User: A histidine sits on one of the target's helices, beside a loop of my nanobody. The target is a Rap1a immunity protein domain-containing protein from Pseudooceanicola.

Target: MCLRYGICGALLTAALALPASAGSRVYAGDEAAALRCAAEFSYSAHVLSRQGLMSDHHRQVATKTTYYLLEHHVSGSFEDKLGAYEGVLAGMPLDDPDRVRASVLRMAECEKRFLQQRP

Starting nanobody: QVQLVESGGGLVQAGDSLRLSCAASGRTFSIYPMAWFRQAPGKEREFVAAISVRGSRTYYADSVRGRFTISKDNAKNTVNLRMNSLKSEDTAIYYCAAQEPFLGPYYDKEDGYFYWGQGTQVTVSS

Structure prediction before any mutation:
């Protein structure tokens, strides 16, 4: 403390504010839409694969699409975008067939919005 | 694509510590959230602990919080569970599981996990 007079006083807030507040960043506009789309692909792939209704190949394609959306259409740190993405997924119950059906329909909209400019 | 093998189970006395290990294989181990579940005789499998993709977030069932510690070593492709202050109620088969990538909010749901190990027995005598 006293070794670093002057500025030391200003830095004494060594209260290590615990960075456990690394959290959900709020996204809007195109980035929020990309997060929702990433969640739709991952959710549908998981649920349909567990029911035997999606091939391993299609599941892998959906997973890669999730990665693409998070990397190219969502800004911020990995923890920020992962936290926000997980918040979207939390609203998608695994045991609701109507939600799964809606998610499949939304994937087509997501492809039009984000994926036509890439092969 | 992910194969999981648990080890480190055994017979211990109440109050002892034990460390479980889960060796994982596969091309994408570092991108999987991982968890431990357990099943006591005659009971449903229950959540114990989970760890995020990069290991920066950990989750615990209330019954083990403060006593168990989950950790992940991506360089060794292992997930570990250090169990301190063991109680007879901790007696169970312990399973390592890997979540489908990026399904983190389902960390405590058995249905959120696509890959499972064979289990390792932990028996805590009083």
């Amino acid at each position: 403390m006293c070794l670093r007079y002057g500025i030391c006083g200003a830095l004494l807030t060594a209260a290590l504010a615990l960075p456990a507040s690394a959290g959900s960043r709020v996204y809007a506009g195109d980035e929020a839409a990309a997060l929702r789309c990433a969640a739709e692909f991952s959710y549908s792939a998981h649920v349909l694969s567990r029911q035997g209704l999606m091939s391993d190949h299609h599941r892998q394609v959906a997973t890669k699409t999730t990665y693409y959306l998070l990397e190219h259409h969502v800004s911020g740190s990995f923890e920020d975008k992962l936290g926000a993405y997980e918040g979207v997924l939390a609203g998608m119950p695994l045991d609701d067939p109507d939600r799964v059906r809606a998610s499949v329909l939304r994937m087509a909209e997501c492809e039009k919005r984000f994926l036509q400019q890439r092969p | 694509q992910v194969q999981l093998v648990e080890s480190g189970g055994g017979l211990v006395q109440a109050g002892d510590s034990l460390r479980l290990s889960c060796a994982a294989s596969g091309r994408t181990f570092s991108i999987y959230p991982m968890a431990w579940f357990r099943q006591a005789p005659g009971k449903e499998r229950e959540f114990v602990a989970a760890i995020s993709v990069r290991g920066s977030r950990t989750y615990y069932a209330d019954s083990v919080r403060g006593r168990f510690t989950i950790s992940k070593d991506n360089a060794k492709n292992t997930v570990n569970l250090r169990m301190n202050s063991l109680k007879s109620e901790d007696t169970a088969i312990y399973y390592c599981a890997a979540q489908e990538p990026f399904l983190g909010p389902y960390y405590d749901k058995e249905d959120g996990y696509f890959y499972w190990g064979q289990g390792t027995q932990v028996t805590v005598s009083s």

How do they meet?

Model: All structures and binding outcomes here are computed, not measured. Numbering each chain sequentially, that histidine is the target's H46. The binder's CDR3 loop covers it and reaches target Y67, Y85, L89, R50 and R59, while CDR2 meets the acidic E79 and E86.

User: Would L103I in the binder be a gain or a loss for binding?

Model: A predicted loss. L103 rests against target H46 and L89, and with isoleucine no reliable pose emerges. Branching closer to the backbone may fit this spot less well.

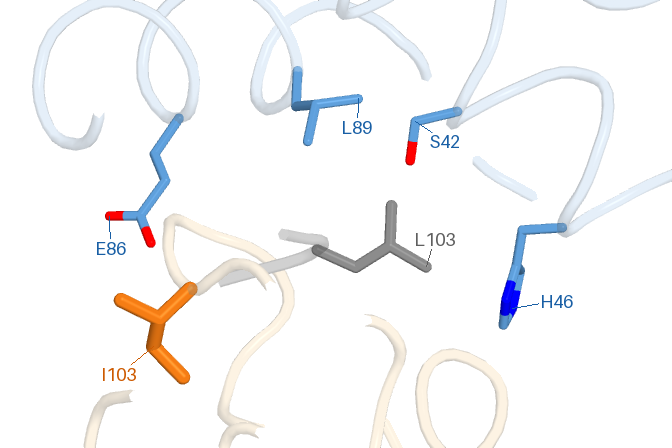
L103I laid onto the earlier pose near target H46 and L89, with the old side chain gray, the new one orange and target residues blue. Each close-up shows one of several predicted models, with close polar atoms joined by dashes; the text goes by what most predictions agree on, which may be fewer bonds.

User: What's the verdict on R57E?

Model: Unfavorable, with weaker binding predicted. R57 in CDR2 forms salt bridges with target E79 and E86. The variant has no convincing placement, plausibly because glutamate turns attraction into repulsion.

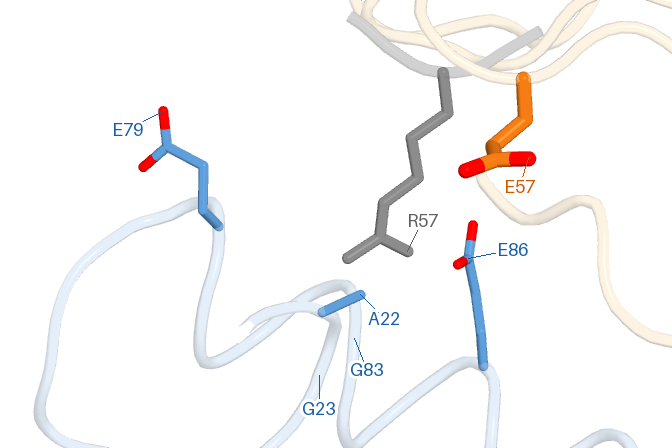
R57E with target E79 and E86.

User: Would P105A hurt how the binder sticks?

Model: No, likely no real effect. In CDR3, proline lies against target E86, L89 and A90, whereas alanine keeps only L89. Elsewhere, binder P101 gains contact with target T63, and binder S56 loses its hydrogen bond to E79. The ring seems dispensable, but the starting design stays the best so far.

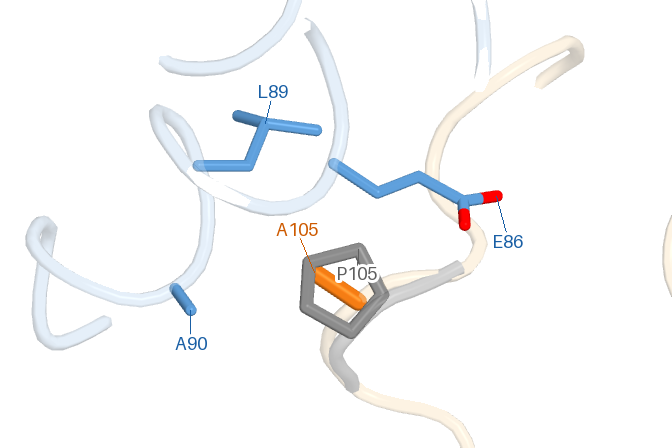
P105A with target E86, L89 and A90.

User: Do E100D, Y106W and D111P together improve or spoil binding?

Model: They are predicted to spoil it, leaving no trustworthy pose. E100 pairs with target R59, Y106 hydrogen-bonds to the backbone of target L89 and M92, and D111 pairs with target R50 while its backbone bonds to H46. A shorter acid, a bulkier ring or a stiffer backbone could each be responsible.

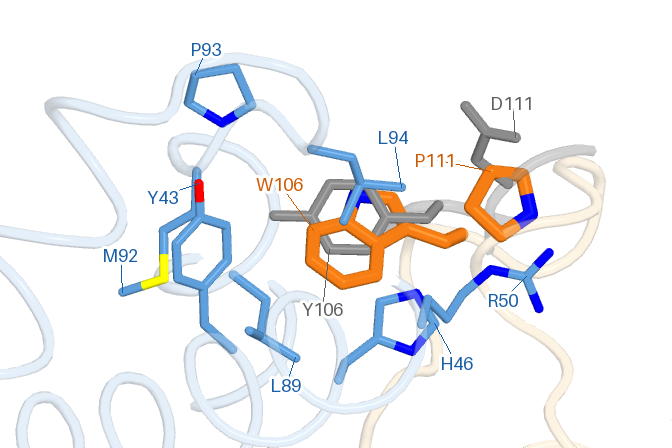
Y106W and D111P with target H46, R50, L89 and M92.

User: Is F114D a gain or a loss?

Model: A loss, as modelled. F114 in CDR3 lies across target S49, R50 and R59, and the aspartate variant cannot be placed reliably. An acid might seem suited to arginines, but they probably offer a surface for a broad ring here.

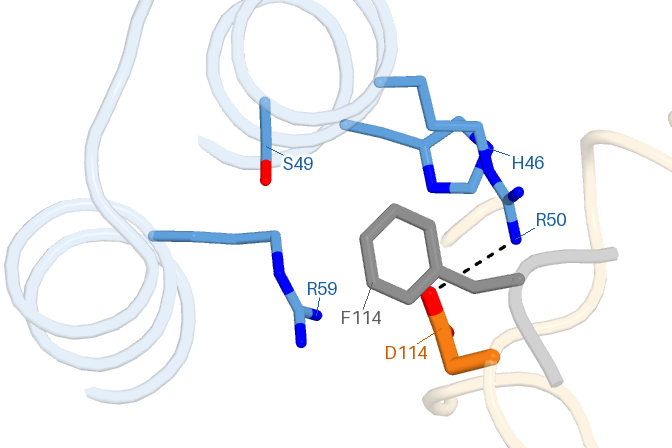
F114D with target S49, R50 and R59.

User: What's the verdict on P33V, F102L and D111N?

Model: Favorable, with much stronger binding predicted, making this the best design so far. L102 keeps phenylalanine's contacts with target Y67 and Y85, including the backbone hydrogen bond to Y85, but drops L82. N111 gives up the salt bridge to target R50, bonds through its backbone to both H46 and R50, and touches L94. Position 33 in CDR1 makes no steady contact either way. Binder P101 also gains target Y67, while S56 loses E79. The loop may seat better, but no single mutation can take the credit.

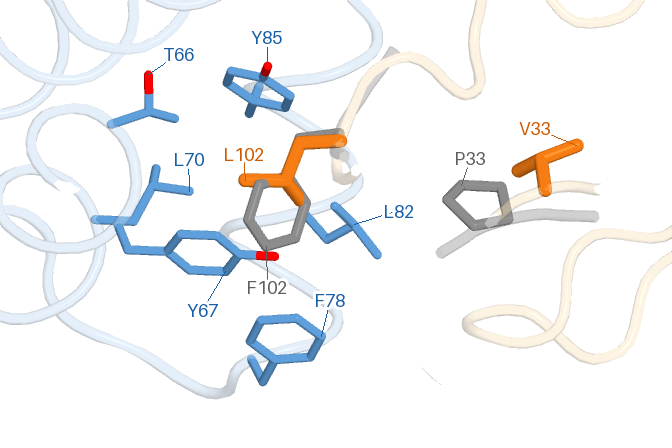
F102L and P33V, with target Y67, L82 and Y85.

User: Would adding R57V, L102M and G112E hurt?

Model: Yes, it's predicted to hurt badly, and no dependable pose remains. Valine cannot keep R57's salt bridge to target E86, methionine changes the shape against target Y67 and Y85, and glutamate adds bulk where G112 just grazes target H46 and L94. Their effects cannot be separated.

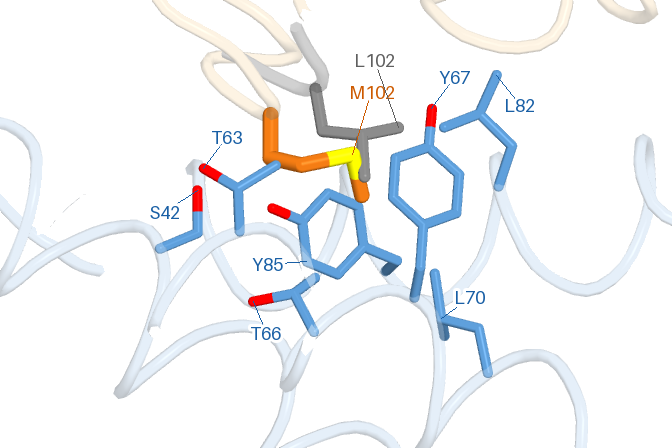
L102M with target Y67 and Y85.

User: Do L102M, Y106F and N111Y improve or spoil things?

Model: They are expected to spoil binding severely, with the pose becoming uncertain. Besides changing the contact with target Y67 and Y85, they remove the hydroxyl that bonds to the target backbone at L89 and M92, and put a large ring near target L94. Any of these could contribute.

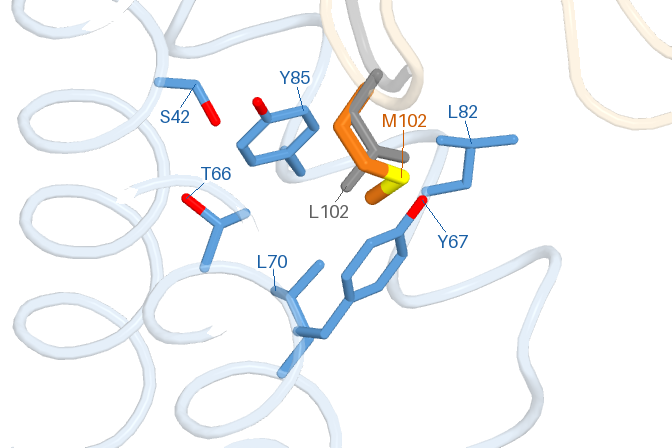
L102M with target T66, Y67 and Y85.

User: Are L103I, Y106F and Y113F a gain or a loss?

Model: A large predicted loss, although the binder still docks. Position 103 shifts from target S42 and H46 to H46 and L89. F106 lies against target L89, A90 and L94 but loses tyrosine's hydrogen bonds, while F113 keeps the backbone bond to target R50. The missing hydroxyl at 106 is a plausible cause, but L103I also fares worse alone in the starting design.

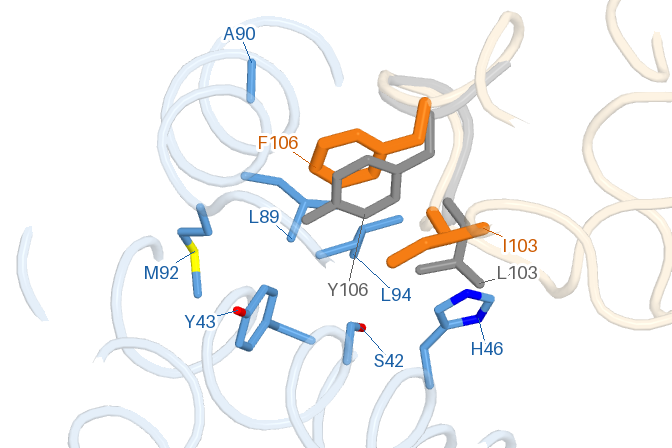
Y106F and L103I with target S42, H46, L89 and M92.

User: What's the verdict on L103A?

Model: Unfavorable, with far weaker binding predicted and no clear pose. Alanine is probably too short to fill leucine's place against target S42 and H46.

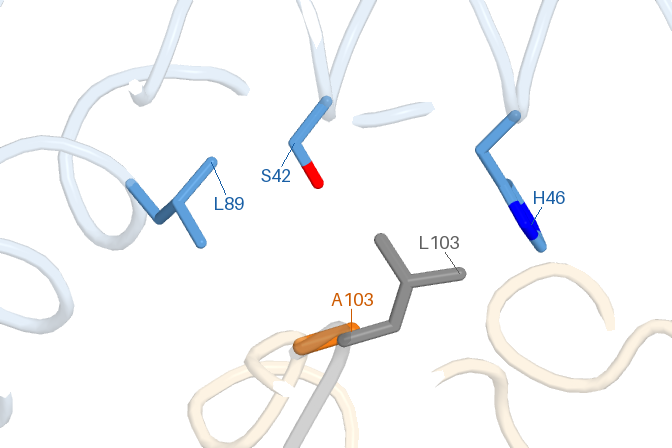
L103A with target S42, H46 and L89.

User: Would N111Y alone hurt?

Model: Yes, the prediction is much worse. N111 touches target L94 while its backbone bonds to H46 and R50. Tyrosine leaves no credible pose, perhaps because its ring crowds that arrangement. This mutation could by itself account for the loss in the earlier variant containing it.

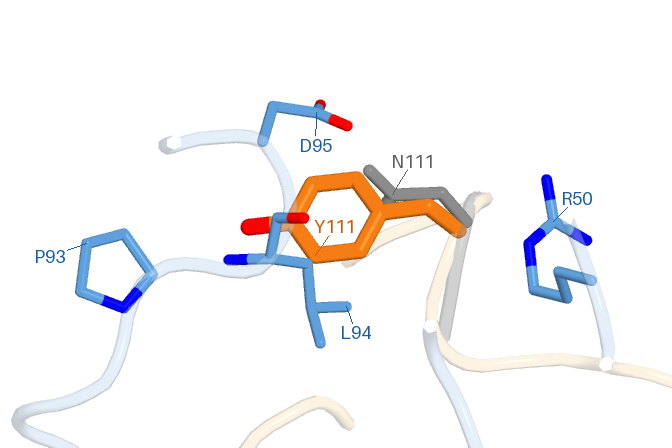
N111Y laid onto the earlier pose near target R50, L94 and D95.

User: Does D108Y improve or spoil binding?

Model: It is predicted to improve it, and becomes the best design so far. Neither residue at this CDR3 position steadily touches the target, and binder P101 loses its contact with target Y67. The contacts don't explain the gain.

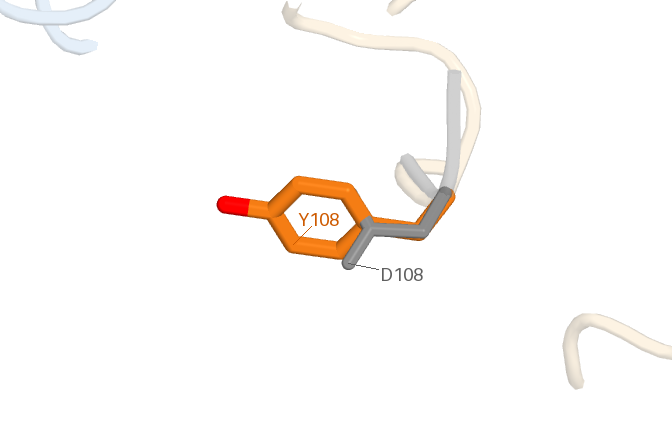
D108Y, with no target residue close enough to draw.

User: Are L103G, G112A and F114L a gain or a loss?

Model: A heavy loss in the prediction, with no settled pose. Glycine removes the side chain against target S42 and H46, alanine adds a methyl near H46 and L94, and leucine replaces the ring over S49, R50 and R59. The result echoes the earlier losses at 103 and 114 without isolating either.

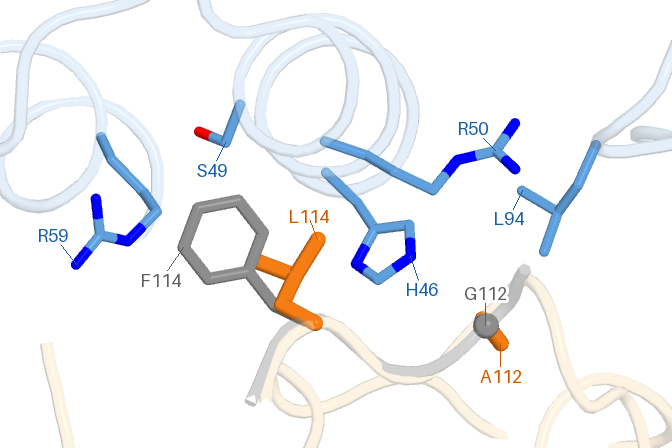
F114L and G112A with target H46, S49, R50, R59 and L94.

User: What's the verdict on K109F?

Model: Unfavorable, with much weaker binding expected. K109 in CDR3 leans on target L94, and the variant has no reliable placement. Phenylalanine might seem a natural partner for leucine, but this spot may need lysine's flexibility or charge.

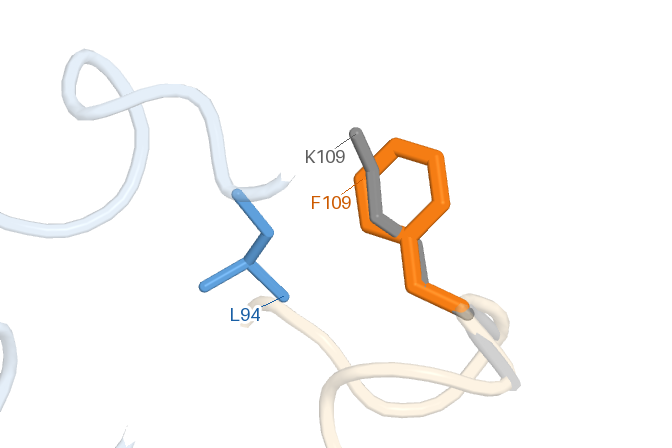
K109F laid onto the earlier pose beside target L94.

User: Would Y107R hurt?

Model: No, it should actually help, and it becomes the best design so far. Neither tyrosine nor arginine at this CDR3 position holds a steady target contact, so the reason is unclear. An effect on loop shape or overall charge is possible.

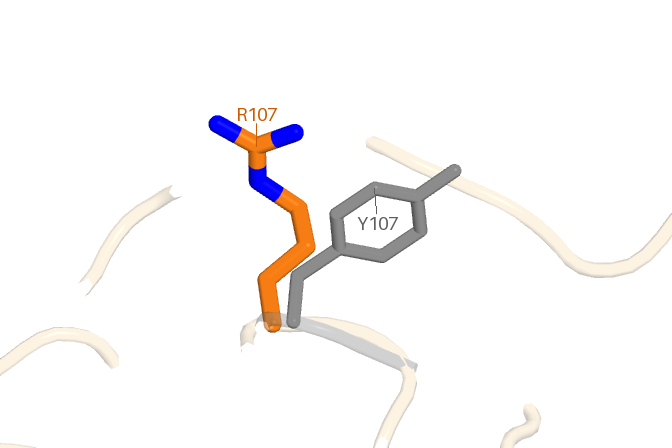
Y107R, with no target residue near enough to show.

User: Which design is best overall?

Model: The one carrying P33V, F102L, Y107R, D108Y and D111N. It is predicted to bind far better than the start, with a confidently modelled interface.

Final nanobody: QVQLVESGGGLVQAGDSLRLSCAASGRTFSIYVMAWFRQAPGKEREFVAAISVRGSRTYYADSVRGRFTISKDNAKNTVNLRMNSLKSEDTAIYYCAAQEPLLGPYRYKENGYFYWGQGTQVTVSS

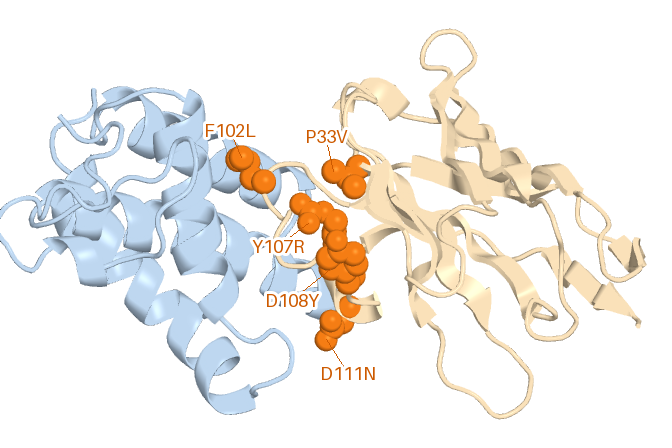
The whole final complex, with the target pale blue, the binder pale orange and side chains that differ from the start as orange spheres.

User: What does this target want from a binder?

Model: The predictions favor an interface carried by CDR3. They favor leucine at 103 against target S42 and H46, tyrosine at 106 with its hydroxyl reaching the target backbone at L89 and M92, and phenylalanine at 114 over target S49, R50 and R59. Leucine at 102 against target Y67 and Y85, and a compact asparagine at 111 by H46 and L94, belong to the best combination, though neither is assessed alone. Around this core, binder E100 and Y115 engage target R59, and binder R27 pairs with target D56.

Position 105 tolerates alanine, and R107 and Y108 help without steady contact. The predictions argue against shrinking or reshaping L103, placing an acid at 57 or 114, and introducing F109 or Y111 beside target L94.